# Side-chain requirements of a minibinder against a head-tail adaptor protein

The target was the head-tail adaptor protein from Alphaproteobacteria.

Target sequence: MTPPVLKHRLVLETPMSMPDGAGGQTASWAVLGILWGELMPRTGRETTGETGPLSTASYRIMVRAAPPGQSNRPAPGQRLLLGLRRFRILVVTEADTQGRYLSCLSEEEVAS

Starting binder sequence: SRLDRALNDPKKRTKLLEQLLKSTGIVPEGSEDYKEFVEAIRAGKVIVKPVGGYYQLRVENVPPNFPYLFFEEEELIEALEKL

Folding the sequences together gives this model.
Amino acid sequence: MTPPVLKHRLVLETPMSMPDGAGGQTASWAVLGILWGELMPRTGRETTGETGPLSTASYRIMVRAAPPGQSNRPAPGQRLLLGLRRFRILVVTEADTQGRYLSCLSEEEVAS
Amino acid sequence: SRLDRALNDPKKRTKLLEQLLKSTGIVPEGSEDYKEFVEAIRAGKVIVKPVGGYYQLRVENVPPNFPYLFFEEEELIEALEKL
């Protein structure tokens, strides 16, 4: 495959729970690291029968693969931030036969 | 090995690591991160650590969320051949 052009600076975050001071928990995010990546809107892969908002907010985000077990290797349930844009990671696969890149199938969270 | 000797020679190490960043495109040339990595390489402040078949590059004494870069040994050998 042609190497992706990793031009976007992304912040990788993992979800965590924090005490809220009232005996409960509140959701928050912890930074795991910085990755450079390429964002590709999903096109030509959408089904024509169900084209709702999820298909238009879907992205494939390519990053260099950190080794298994490293905290800066993306995983499902984490998110990538591009400035104020937030991308929830759904699936992570190896993008190439050498395992040098990861493809992160993601959905952009709709905020105003 | 030739790679080991290059990593242990300060002048060759500097040239090798700069070539590695340039040739792999893992951090875009022209970005502030790239400039900071190159400055750190030239100042001898980049740590190179073998990690499970990879080499980890990181800058000494930077925040934990600064990019850690991982390269396969083959990528370092390819960069060395271009010197």
């Amino acid at each position: 495959m042609t190497p992706p052009v990793l031009k976007h600076r992304l912040v990788l975050e993992t979800p965590m729970s924090m005490p809220d001071g009232a005996g409960g928990q509140t959701a928050s995010w912890a930074v795991l690291g910085i990755l450079w990546g390429e964002l590709m809107p999903r096109t030509g892969r959408e089904t024509t029968g169900e084209t709702g908002p999820l298909s238009t907010a879907s992205y494939r985000i390519m990053v260099r693969a950190a080794p298994p077990g490293q905290s800066n290797r993306p995983a499902p349930g984490q998110r990538l931030l591009l400035g104020l844009r937030r991308f929830r990671i759904l699936v992570v696969t190896e993008a190439d036969t050498q395992g040098r890149y990861l493809s992160c199938l993601s959905e952009e969270e709709v905020a105003s | 090995s030739r790679l080991d000797r290059a990593l242990n020679d300060p002048k060759k190490r500097t040239k090798l690591l700069e070539q590695l960043l340039k040739s792999t495109g893992i951090v875009p040339e022209g970005s502030e991160d790239y400039k900071e990595f190159v400055e750190a390489i030239r100042a001898g402040k980049v740590i190179v650590k073998p990690v499970g078949g990879y080499y980890q590059l990181r800058v000494e004494n930077v925040p934990p969320n600064f990019p850690y870069l991982f390269f396969e040994e083959e990528e370092l050998i390819e960069a060395l051949e271009k010197l």

All structures and outcomes reported here rest on computational prediction, not on measurements of affinity.

## The surface around target P67, R64 and R100

The first candidate carried Y54→L in the binder's second strand and was predicted to diminish binding sharply relative to the starting design, which served as the initial reference. The tyrosine had rested against target P67, whereas the leucine variant could not be placed reliably. A flat aromatic ring probably covered the proline in a way that a shorter, branched side chain could not.

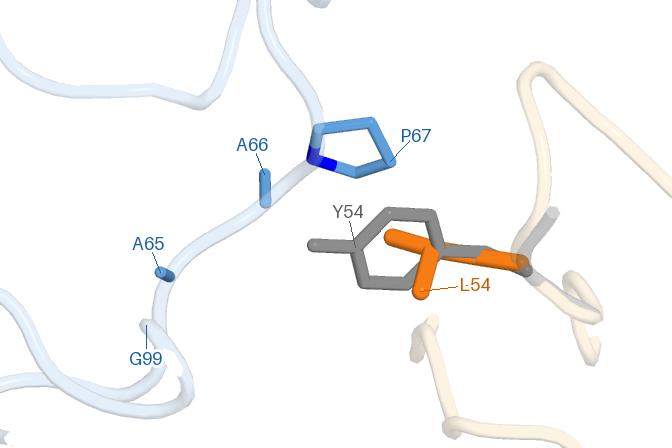
Y54→L near target A65, A66, P67 and G99, with the old side chain in gray, the new one in orange and target residues in blue. Throughout, dashed lines are the polar contacts of just the one model drawn; only those that persist from model to model count as bonds in the text.

For E75→Q, in the binder's fourth helix, the predicted effect was strongly negative. The glutamate had formed a salt bridge with target R64 and lain against target R100, and no dependable binding mode remained without it. Because glutamine keeps nearly the same shape, the negative charge was the likely requirement between these arginines.

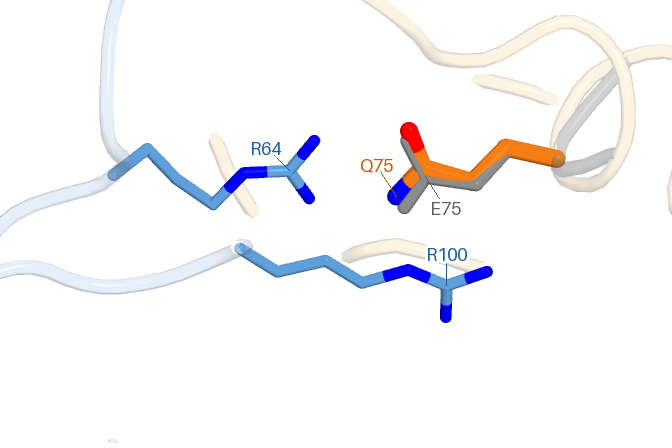
E75→Q beside target R64 and R100.

Combining E75→W with E78→K in the same helix was computed to be highly unfavorable. Tryptophan could not reproduce the salt bridge to target R64, and the binder's placement became uncertain. Binder E78 had made no consistent contact, although a lysine there may have added repulsion near the target arginines.

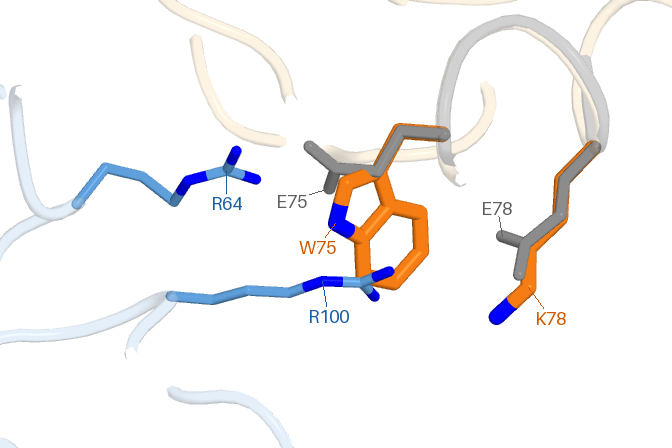
E75→W and E78→K with target R64 and R100.

## Binder loops and the second strand

The loop replacements P28→A and E72→P were together predicted to destabilize the complex. Binder P28 had leaned on target K7 and W36, while binder E72 had packed against target R100 and paired with its charge. The candidate adopted a different orientation, in which the alanine had no steady partner and the new proline met target M40.

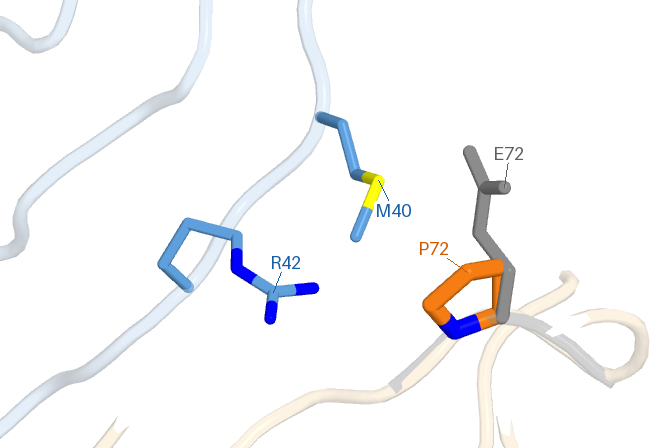
E72→P near target M40 and R42, with the earlier binder superimposed on the new pose.

On its own, P28→A was predicted to be severely damaging. No convincing complex emerged, suggesting that the proline mattered for its fit against target K7 and W36, and perhaps for stiffening the loop. The preceding double replacement may have fared less badly because it found another orientation.

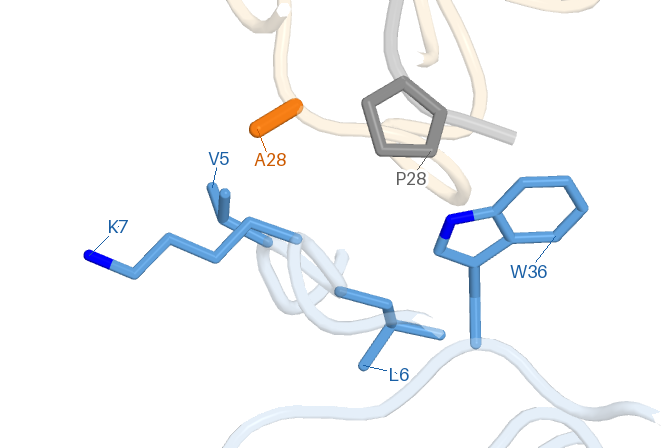
P28→A among target V5, L6, K7 and W36.

At the adjacent loop position, V27→I was predicted to boost binding. Both side chains lay against target W36, so the extra carbon of isoleucine presumably improved an existing hydrophobic contact with the indole ring. This candidate became the reference.

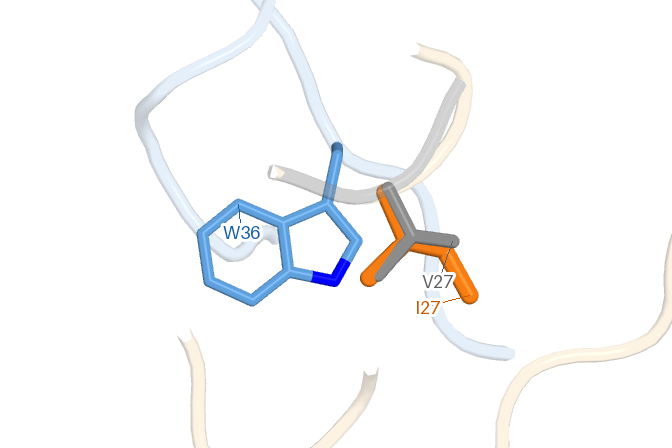
V27→I against target W36.

A large negative effect was predicted for Y54→I with Q56→W in the second strand. The tyrosine had covered target P67 and the glutamine had only grazed target Q70, but the candidate had no well-defined position on the target. This echoed the leucine result at binder position 54, although the bulky tryptophan could also have been responsible.

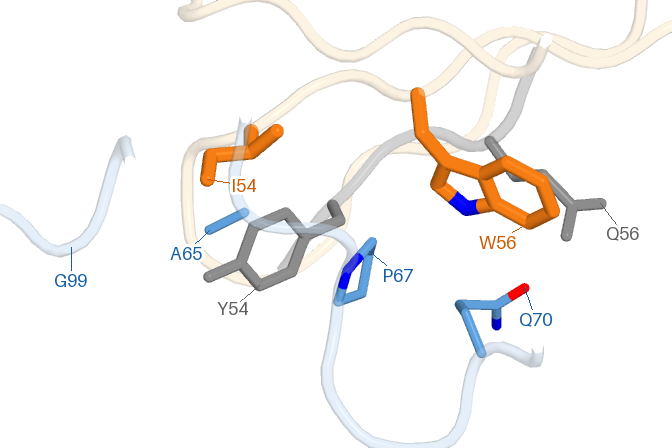
Y54→I and Q56→W near target A65, P67, Q70 and G99.

Introducing G25→E and P28→W into one binder loop was computed to be very unfavorable. Where glycine had scarcely reached target L6, the glutamate residue made a backbone hydrogen bond to it, along with a salt bridge to target R64, a hydrogen bond to target Y101 and contact with target P3. Tryptophan, like proline before it, rested on target W36. These added contacts did not explain the result; removing both a glycine and a proline may have strained the loop.

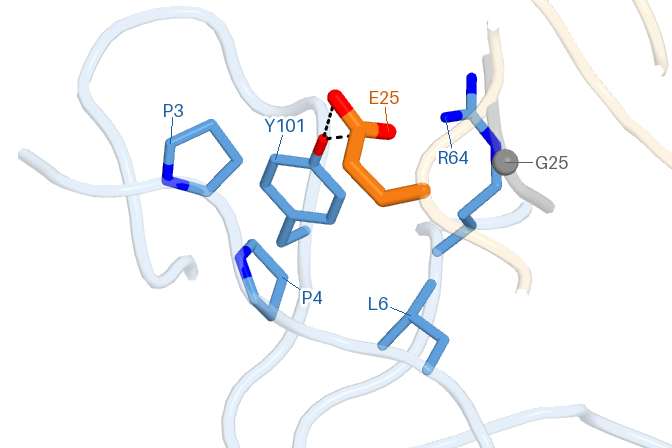
G25→E among target P3, P4, L6, R64 and Y101.

## The target loop from Q98 to R100

Two loop replacements, F66→E and E72→T, were jointly predicted to be advantageous, and both entered the reference. Binder position 66 lost a marginal contact with target I34. Binder position 72 exchanged its salt bridge to target R100 for light contact with target R64, Q98, G99 and R100. Meanwhile, binder Y54 gained packing against target G99 and a hydrogen bond to its backbone. The smaller threonine may have allowed this approach, but neither replacement was tested alone.

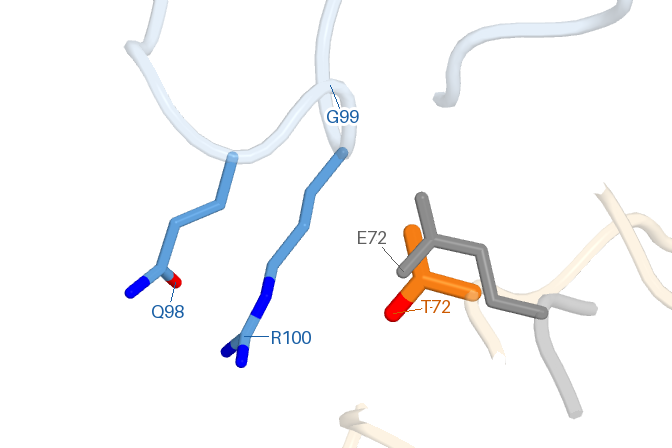
E72→T facing target Q98, G99 and R100.

A further replacement at this position, T72→Q, was predicted to be tolerated, with essentially no change. Glutamine formed hydrogen bonds to target R100 and the backbone of target Q98 and G99, and binder P67 reached target W36. However, binder Y54 lost its contacts with target G99, and binder S31 left target W36. Gains and losses apparently cancelled, and the reference kept threonine.

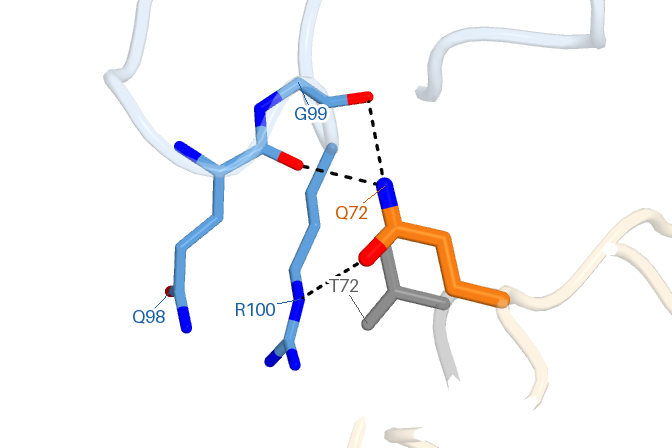
T72→Q alongside target Q98, G99 and R100.

## The face spanning target W36, R64 and N72

Pairing F70→L in the third strand with E78→Q in the fourth helix was predicted to destabilize the complex greatly. Binder F70 had packed against target A66, P67 and Q70 and made a backbone hydrogen bond to target R64, while binder E78 by now formed a salt bridge with target R100. The candidate yielded no reliable arrangement, which could reflect loss of the ring, the charge or both.

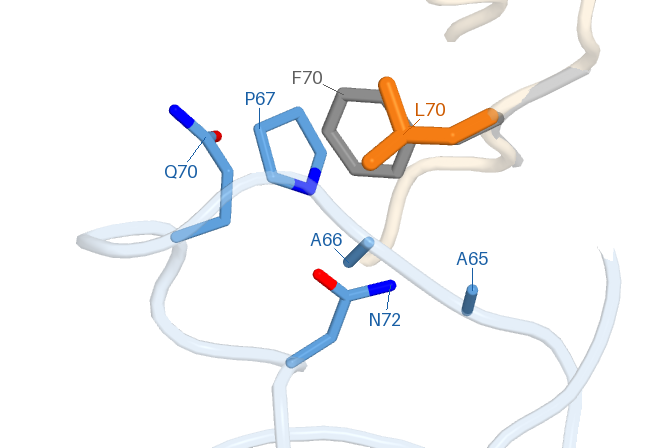
F70→L near target A65, A66, P67, Q70 and N72.

The candidate bearing loop replacements I26→W and S31→M was predicted to diminish binding markedly. Binder position 26 switched from target R64 to target W36, while the methionine lacked the serine's contact with that tryptophan. Binder F71 reached target R64, but the salt bridge from binder D33 to target R9 disappeared, as did the backbone hydrogen bond from binder Y68 to target N72. The added bulk may have shifted the interface.

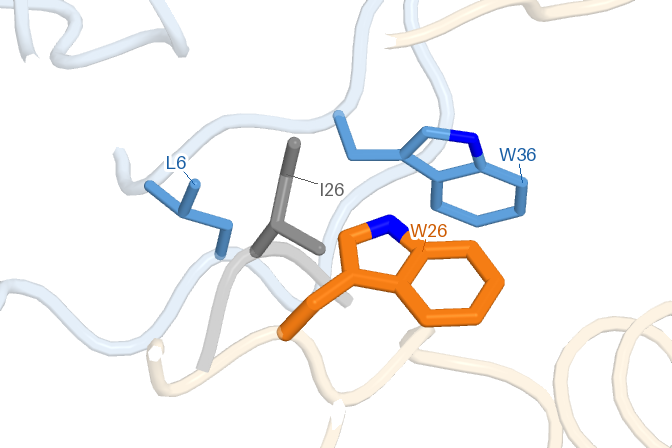
I26→W near target L6 and W36, with the earlier binder superimposed on the new pose.

With I26→A and Y68→N, both in loops, the predicted effect was positive, and the pair was carried forward. Alanine still touched target R64. Asparagine preserved the packing and backbone hydrogen bond with target N72, giving up the tyrosine's hydrogen bond to target S71. Binder F71 also settled against target R64. Smaller side chains may have permitted a closer fit, although their separate contributions were unresolved.

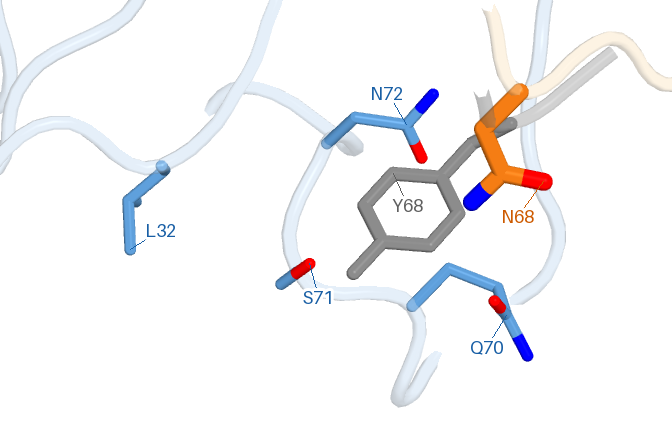
Y68→N beside target L32, Q70, S71 and N72.

In the third helix, D33→E was computed to be about neutral. Either acid formed a salt bridge with target R9 and lay against target W36, so the site seemed to accommodate both lengths. Aspartate remained in the reference.

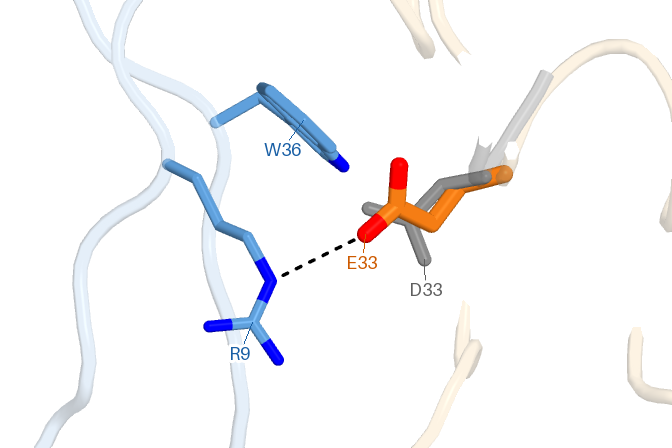
D33→E with target R9 and W36.

## Target R64 and its surroundings

A26→L in the loop, together with V51→M in the first strand, was predicted to be highly damaging. Leucine maintained contact with target R64, and methionine brushed target Q70, where valine had brushed both P67 and Q70. Elsewhere, binder Y54 lost its packing against target A65 and G99. Binder N68 traded its backbone hydrogen bond to target N72 for one to target I34 and gained contact with target L35. One or both larger residues probably displaced the binder.

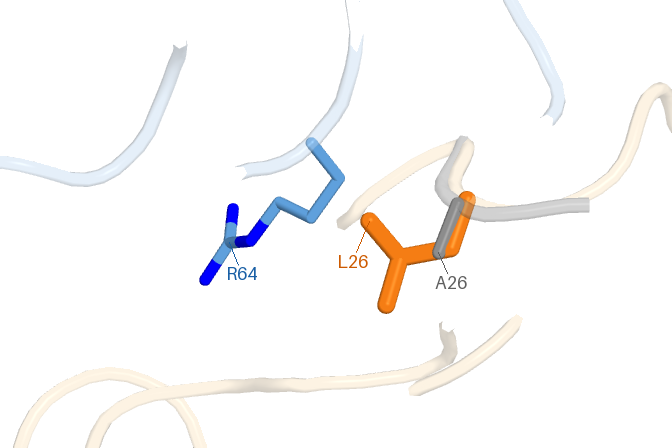
A26→L against target R64.

F71→R, in the third strand, had a strongly negative predicted effect. The phenylalanine had lain against target R64, and no trustworthy complex was obtained with arginine. Exchanging an aromatic surface for a positive charge beside that residue plausibly introduced repulsion.

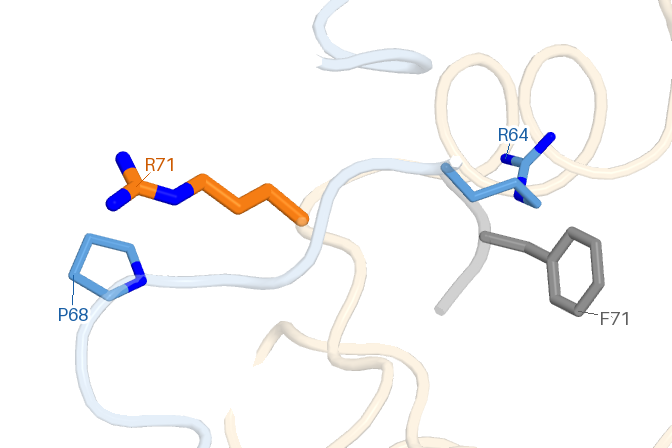
F71→R near target R64 and P68.

The replacement T24→D in the second helix was computed to be unfavorable. Threonine had only skimmed target R64 and Y101, whereas aspartate made backbone hydrogen bonds with both and packed against target P3. The contacts did not account for the decline, though the low helix propensity of aspartate or the cost of burying its charge may have contributed.

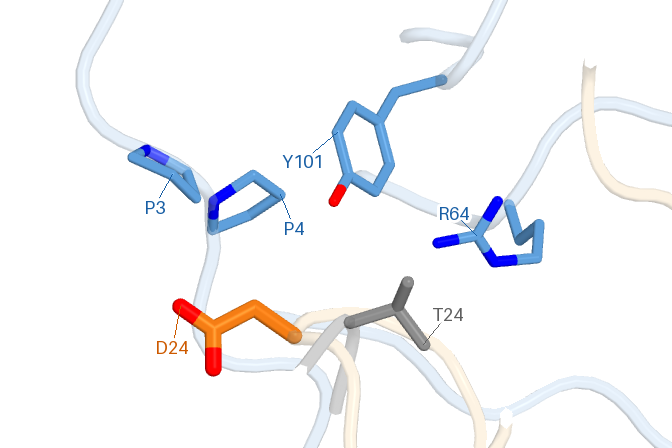
T24→D among target P3, P4, R64 and Y101.

## The interface as a whole

The best candidate carried I26→A, V27→I, F66→E, Y68→N and E72→T. Its interface was modelled with confidence, and its predicted binding was far better than that of the starting design.

Final binder sequence: SRLDRALNDPKKRTKLLEQLLKSTGAIPEGSEDYKEFVEAIRAGKVIVKPVGGYYQLRVENVPPNEPNLFFTEEELIEALEKL

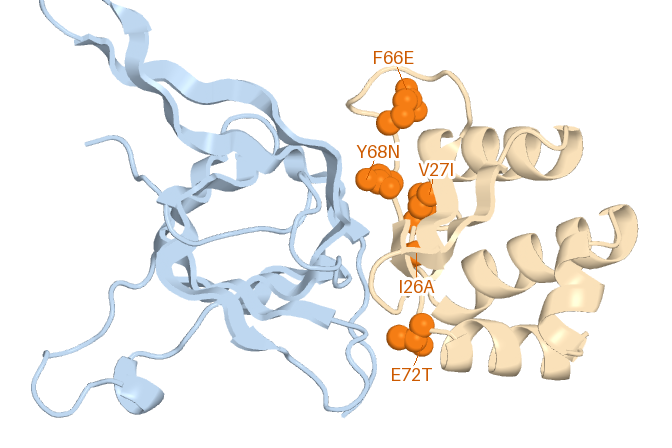
The final complex, with the target in pale blue, the binder in pale orange and side chains that differ from the start as orange spheres.

The predictions favored acidic binder residues opposite the target's arginines. Binder E75 bridged target R64 and R100, binder E74 and E78 also paired with target R100, and either acid at binder position 33 served target R9. Aromatic residues were favored nearby: binder Y54 against target A65, P67 and G99, binder F71 against target R64, and binder F70 against target A66, P67 and Q70, although F70 was never varied alone. Target W36 was best served by isoleucine at binder position 27 and proline at 28. On the evidence of paired replacements, compact residues suited binder positions 26 and 68, while position 72 accepted threonine or glutamine.

The predictions argued against neutralizing binder E75, making position 54 aliphatic, removing the proline at 28 or placing a positive charge at 71. Combinations that enlarged binder position 26 or put an acid at 25 were also disfavored, as was aspartate at 24, even where they created new contacts.